Engineer: The target is an HMA domain-containing protein from Ricinus communis, possibly just one domain of it: MDKVTLHIDGMACGGCAATVQKVLSGIEGVADAQVSHQTASAEITYDASKVQPATLASAVTQAGYPAK

The starting binder is a 125-residue nanobody: QVQLQESGGGLVQPGGSLRLSCAASGLIDSLKSMGWFRQAPGKEREFVAMIQLLIGRTDYADSVKGRFTISRDNGKNTVYLQMDSLKPEDTAVYYCAASTKILLGNYSPEKMDSWGQGTQVTVSS

This is the structural model for those sequences.
């Protein structure tokens, strides 16, 4: 299992962070996602054979929260 | 338990159009992706199109890009496949499929949790 930290813009409150967490946790290959709107970041534990960090960032961006 | 029901198949001439519908019912709150696969006689079931319900991302098989469009109904768990510029090689049984995961690449039948019964699309003169 690999870990990555994404920087995520546009999370104005805990509700936005919960939305981002639901998206990340639903992705095939993600074992855990801890999202904080206070630090504008997510710490993600994932299976690198199933998904890559660039793909995770793209999914969060498509959900309306620019991520890198 | 999720039930998927397809409609809209039929016979059409090359260059024609059809619109398929798939309505989901049952325990649908867990669904995160929905889409379409197809199976031609003597071939394996293959990916056609997928939409990720939470994020709106769409993906298509290369053979249908620019001709097919997947979409969904707001407030209902119905997805559509608009099929334009149909070719004889598009002839197949089209299956609606759904998954409880957001899928972001290589779409295989094994990743789907629910399947419809299939609807026949025939493209011939």

Where do they meet, numbering each chain sequentially?

Analyst: All structures and binding outcomes here come from computer prediction, and none is measured. The site comprises the target's helical residues K22, V23, G26, T55, A59, Q62 and A63, plus I27 and E28 in a loop. The nanobody reaches it with all three CDRs, chiefly CDR2 and CDR3. Each round modifies the running best, initially the starting design.

Engineer: Does binding get worse or better with I55->L/I102->T?

Analyst: Much worse, the prediction says. Originally, I55 in CDR2 rests against the target's V23, A59 and A63. I102 in CDR3 touches the target's V23, G26 and I27, and makes backbone-to-backbone hydrogen bonds with G26 and E28. The variant has no reliable pose. Leucine shifts a branch and threonine reduces hydrophobic surface, so either could disturb the packing around V23.

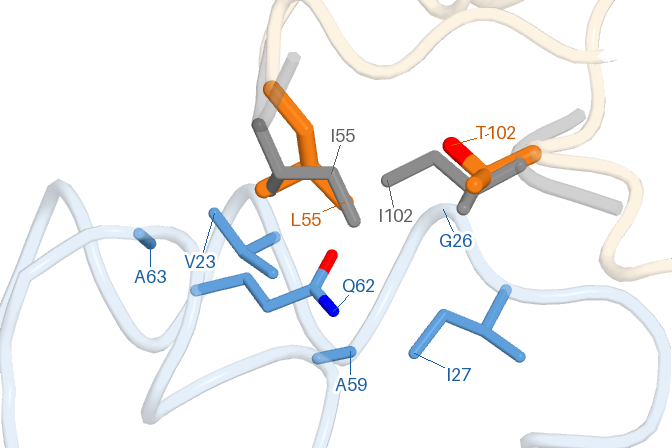
I102->T and I55->L near the target's V23, G26, I27, A59, Q62 and A63, with old side chains gray, new ones orange and target residues blue. These views use one predicted model apiece and draw its polar contacts as dashes; the text counts only contacts that most of the models share.

Engineer: Does I55->Y/I102->T represent an improvement?

Analyst: No, a large predicted regression, again without a dependable placement. Tyrosine may be too bulky for the surface that I55 covers. However, both rounds share T102, so neither tells us what position 55 tolerates by itself.

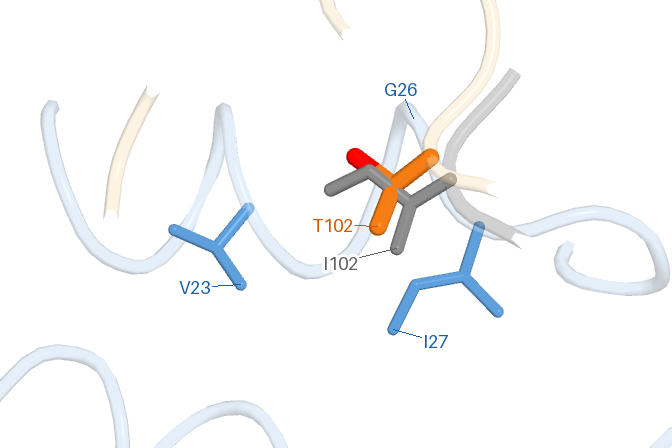
I102->T beside the target's V23, G26 and I27.

Engineer: Does I102->A alone compromise binding relative to the running best?

Analyst: Yes, severely, according to the model, which cannot settle on a pose. Alanine retains the backbone groups that bond to the target's G26 and E28, but has only a methyl to offer V23 and I27. I infer that this position needs more side chain, perhaps a beta-branched one that favors an extended backbone.

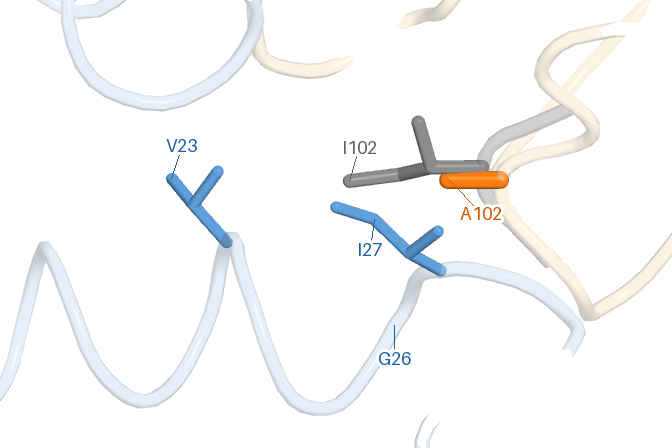
I102->A with the target's V23, G26 and I27.

Engineer: Would the nanobody bind better or worse after I55->L/L104->F?

Analyst: Far worse, by prediction. L104 in CDR3 normally lies against the target's I27 and T55, and the variant yields no trustworthy complex. Both replacements are hydrophobic, which suggests that shape matters too, though I can't say which one misfits.

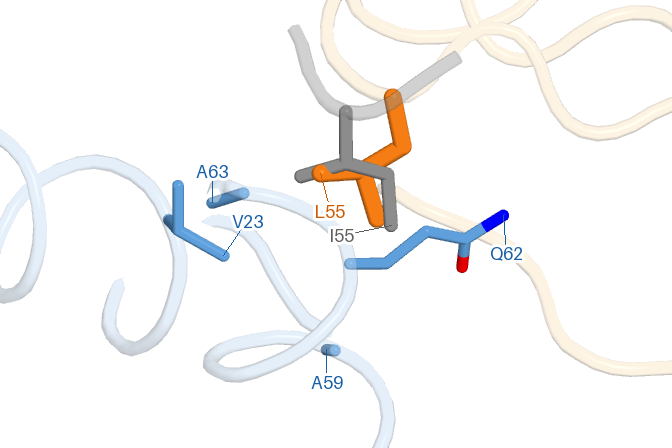
I55->L near the target's V23, A59, Q62 and A63.

Engineer: Is the effect of Q52->E/Y107->I on affinity positive, negative or null?

Analyst: Strongly negative, as computed. Neither Q52 in CDR2 nor Y107 in CDR3 touches the target consistently, so contacts don't explain why the pose becomes uncertain. The added charge or the missing ring might alter the loops themselves.

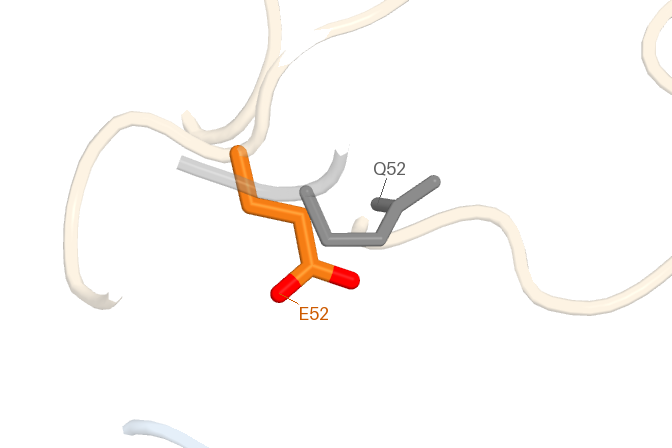
Q52->E, with no target residue close enough to draw.

Engineer: Does K32->T/L54->Y make binding worse or better?

Analyst: Much worse, most likely. K32 in CDR1 starts against the target's G26, and L54 in CDR2 against its K22. With both changed, no credible pose emerges. Threonine has less reach than lysine, while tyrosine needs more room than leucine; either could be responsible.

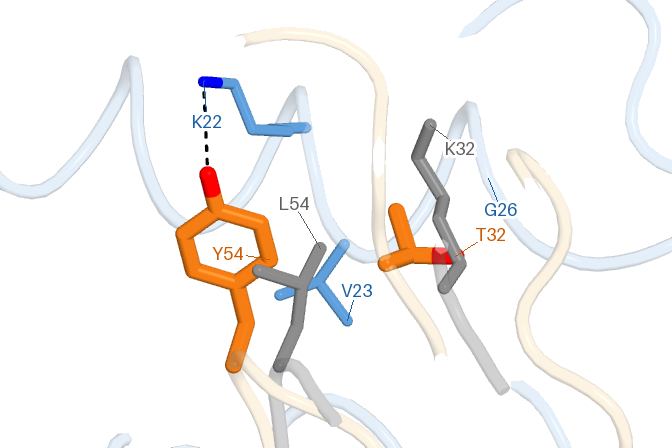
L54->Y and K32->T beside the target's K22, V23 and G26.

Engineer: Is R57->W/K101->Q an improvement?

Analyst: No, the model predicts a major regression. R57 in CDR2 lies against the target's Q62, and K101 in CDR3 against its E28. The variant can't be placed with confidence. It puts a rigid ring system where a flexible polar chain was and removes a positive charge beside an acid, and those effects can't be separated.

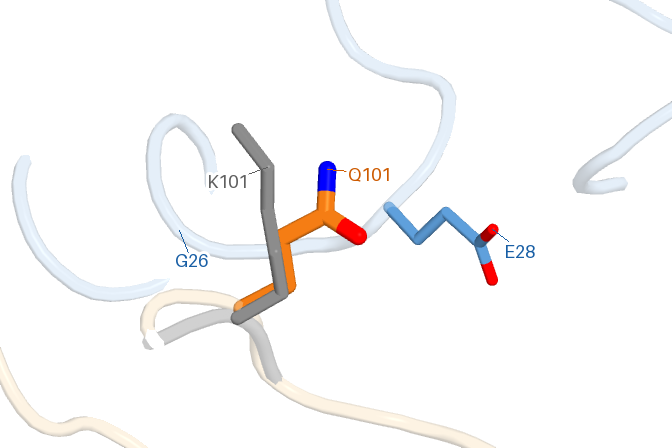
K101->Q near the target's G26 and E28.

Engineer: Does T100->K/S108->T compromise binding?

Analyst: No, it's a predicted improvement, and the pair joins the running best. Neither CDR3 position holds a steady contact with the target, before or after. An effect on loop shape or overall charge is conceivable, but the contacts offer no explanation, and neither substitution can claim sole credit.

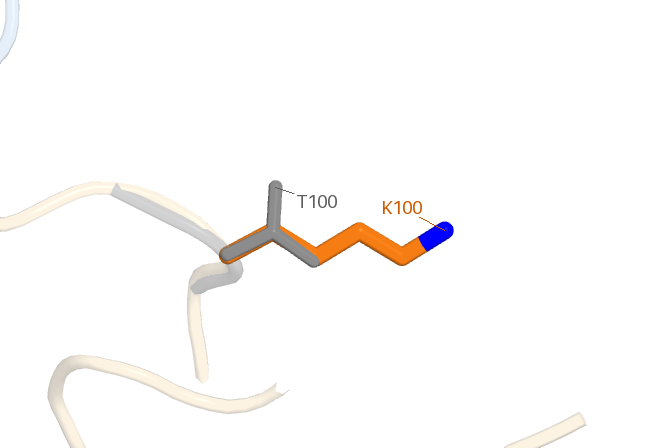
T100->K, with no target residue near enough to show.

Engineer: Would that design bind better or worse after K101->S?

Analyst: Worse, the model suggests, so lysine stays. In the running best, K101 only grazes the target's G26 and E28, whereas serine sits against E28. Closer contact evidently isn't enough. Lysine may contribute through attraction to that glutamate, which can act without tight packing.

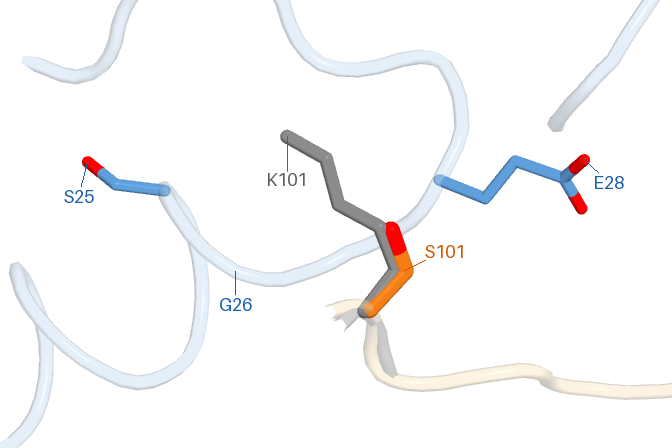
K101->S beside the target's S25, G26 and E28.

Engineer: Is the effect of Y107->I by itself positive, negative or null?

Analyst: Positive, by prediction, and it is carried forward. Position 107 has no lasting target contact with either side chain, but the nanobody's L54 now reaches the target's V23, hinting at an indirect adjustment of the fit. The earlier loss with Q52->E/Y107->I may therefore stem from the glutamate, although that design also lacks K100 and T108.

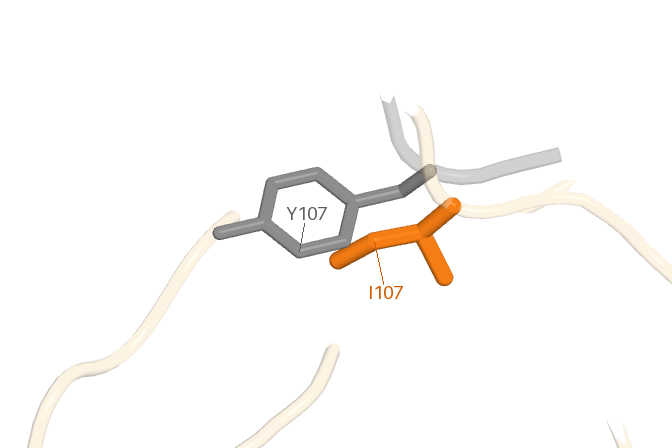
Y107->I, with no target residue within drawing range.

Engineer: Does binding get worse or better with L103->E?

Analyst: The prediction is much worse. L103 in CDR3 leans on the target's E28, and with glutamate there the model finds no convincing arrangement. Replacing a nonpolar neighbor of E28 with another negative charge plausibly costs packing and adds repulsion.

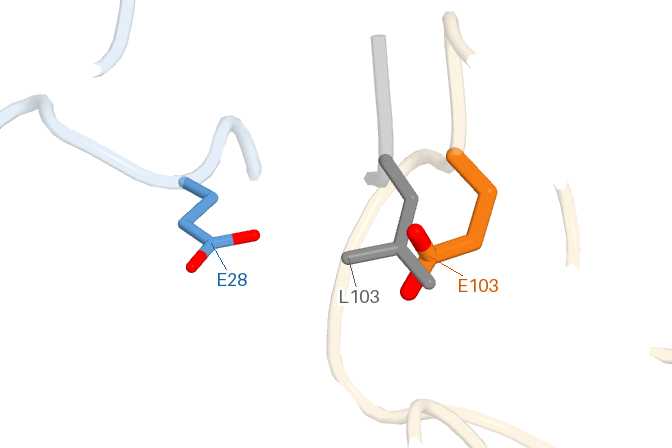
L103->E next to the target's E28.

Engineer: Does R57->Y/K100->T improve binding?

Analyst: No, it is a large computed regression. Arginine rests on the target's Q62, which tyrosine only brushes. K100 skims the target's G26 in the running best, and reverting to threonine leaves no consistent contact. The ring may suit Q62 poorly, or the lost lysine may matter, or both.

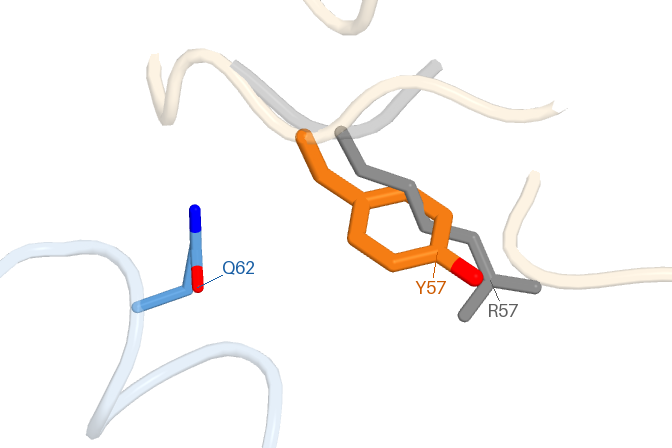
R57->Y beside the target's Q62.

Engineer: Does R57->Q/I102->T compromise binding relative to the running best?

Analyst: No, the model rates it an improvement, and both substitutions are kept. Where arginine simply lies against the target's Q62, glutamine forms a hydrogen bond, as two amides readily can. T102 preserves the backbone bonds to the target's G26 and E28 and still packs against I27, but gives up packing with V23 and G26. The nanobody's I55 also loses the target's V23 and A63.

Threonine is beta-branched like isoleucine, which may explain its being tolerated here when alanine isn't in the starting design. Its earlier poor showings involve changes at position 55 and a different background. The new hydrogen bond is an appealing reason for the gain, but Q57 is never tested alone.

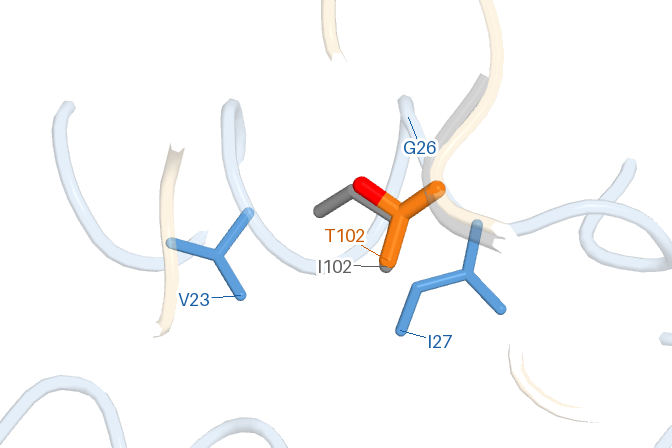
I102->T alongside the target's V23, G26 and I27.

Engineer: Would it bind better or worse after L54->F/K101->E?

Analyst: Far worse, as modelled, with no reliable pose. L54 now packs against the target's K22 and V23, and K101 against its E28. Phenylalanine might crowd the helix, as tyrosine might, while the charge reversal puts one acid beside another. Either could suffice.

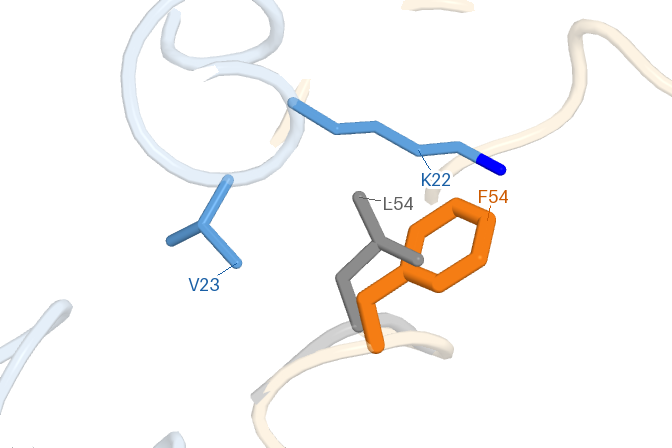
L54->F near the target's K22 and V23, with the variant overlaid on the earlier design's pose.

Engineer: Is the effect of K32->Q/L54->I positive, negative or null?

Analyst: Strongly negative in the prediction, though the local contacts change little. Isoleucine meets the target's K22 and V23 just as leucine does. K32 lightly touches the target's G26, and glutamine lightly touches G26 and K22. Elsewhere, the nanobody's K101 loses its packing with the target's E28. That may contribute, but it hardly explains so large a drop.

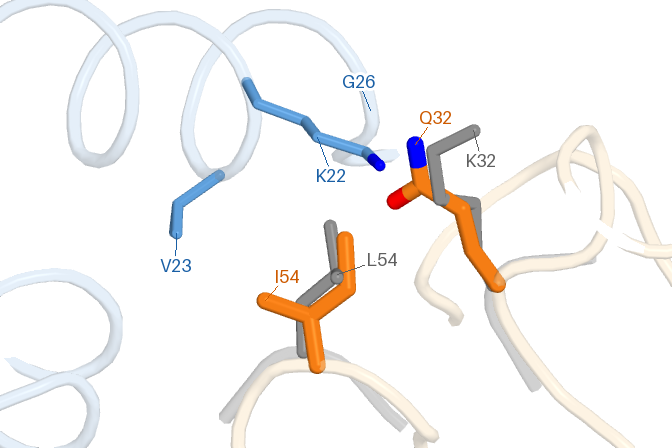
L54->I and K32->Q with the target's K22, V23 and G26.

Engineer: Does K101->G make binding worse or better?

Analyst: Much worse, most likely, and the pose becomes uncertain. Glycine removes the side chain that lies against the target's E28 and may loosen the backbone beside the nanobody's hydrogen-bonding T102. The designs with serine, glutamine or glutamate here also fall behind, consistent with a useful positive charge, although only serine and glycine are tested singly.

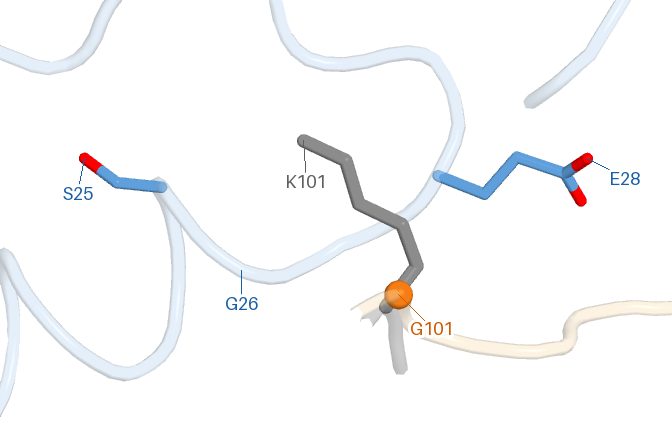
K101->G near the target's S25, G26 and E28, with the variant superimposed on the earlier design's pose.

Engineer: Does L54->V/L104->I represent an improvement?

Analyst: No, a steep predicted regression without a dependable complex. The leucines cover the target's K22 and V23 from position 54, and its I27 and T55 from position 104. Both replacements branch closer to the backbone, and valine is shorter, so they may not fill the same spaces. Their individual effects are unknown.

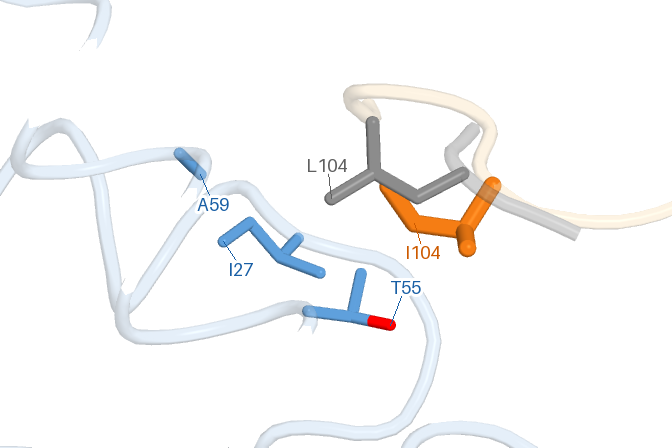
L104->I beside the target's I27, T55 and A59.

Engineer: Which design comes out best overall?

Analyst: The one carrying R57->Q/T100->K/I102->T/Y107->I/S108->T. Its predicted binding is far better than the starting design's, and its modelled interface is confident. The sequence is: QVQLQESGGGLVQPGGSLRLSCAASGLIDSLKSMGWFRQAPGKEREFVAMIQLLIGQTDYADSVKGRFTISRDNGKNTVYLQMDSLKPEDTAVYYCAASKKTLLGNITPEKMDSWGQGTQVTVSS

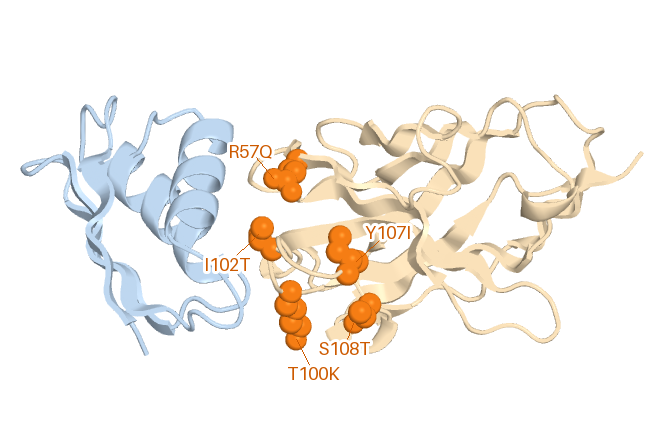
The whole final complex, with the target pale blue, the binder pale orange and side chains that differ from the start as orange spheres.

Engineer: What does this target want from a binder?

Analyst: The predictions favor a CDR3 built around the target's G26, I27 and E28. The binder's position 102 supplies backbone hydrogen bonds and appears to need a beta-branched side chain, isoleucine or, in the final context, threonine. Its K101 and L103 lie against E28, while K111 forms a salt bridge with it. Its L104 covers the target's I27 and T55.

In CDR2, the favored arrangement is aliphatic L54 against the target's K22 and V23, I55 against A59, and polar Q57 hydrogen-bonded to Q62. Away from steady contact, the models prefer I107 and the K100/T108 pair, for reasons that remain unclear.

They disfavor acids near the target's E28, replacing the binder's K101, and trimming position 102 to alanine. Aromatic residues at binder positions 54, 55, 57 and 104, and even conservative swaps at 54, 55 and 104, appear only in designs predicted to bind much worse. Those all come with a second substitution, so they are grounds for caution without proving any one change harmful.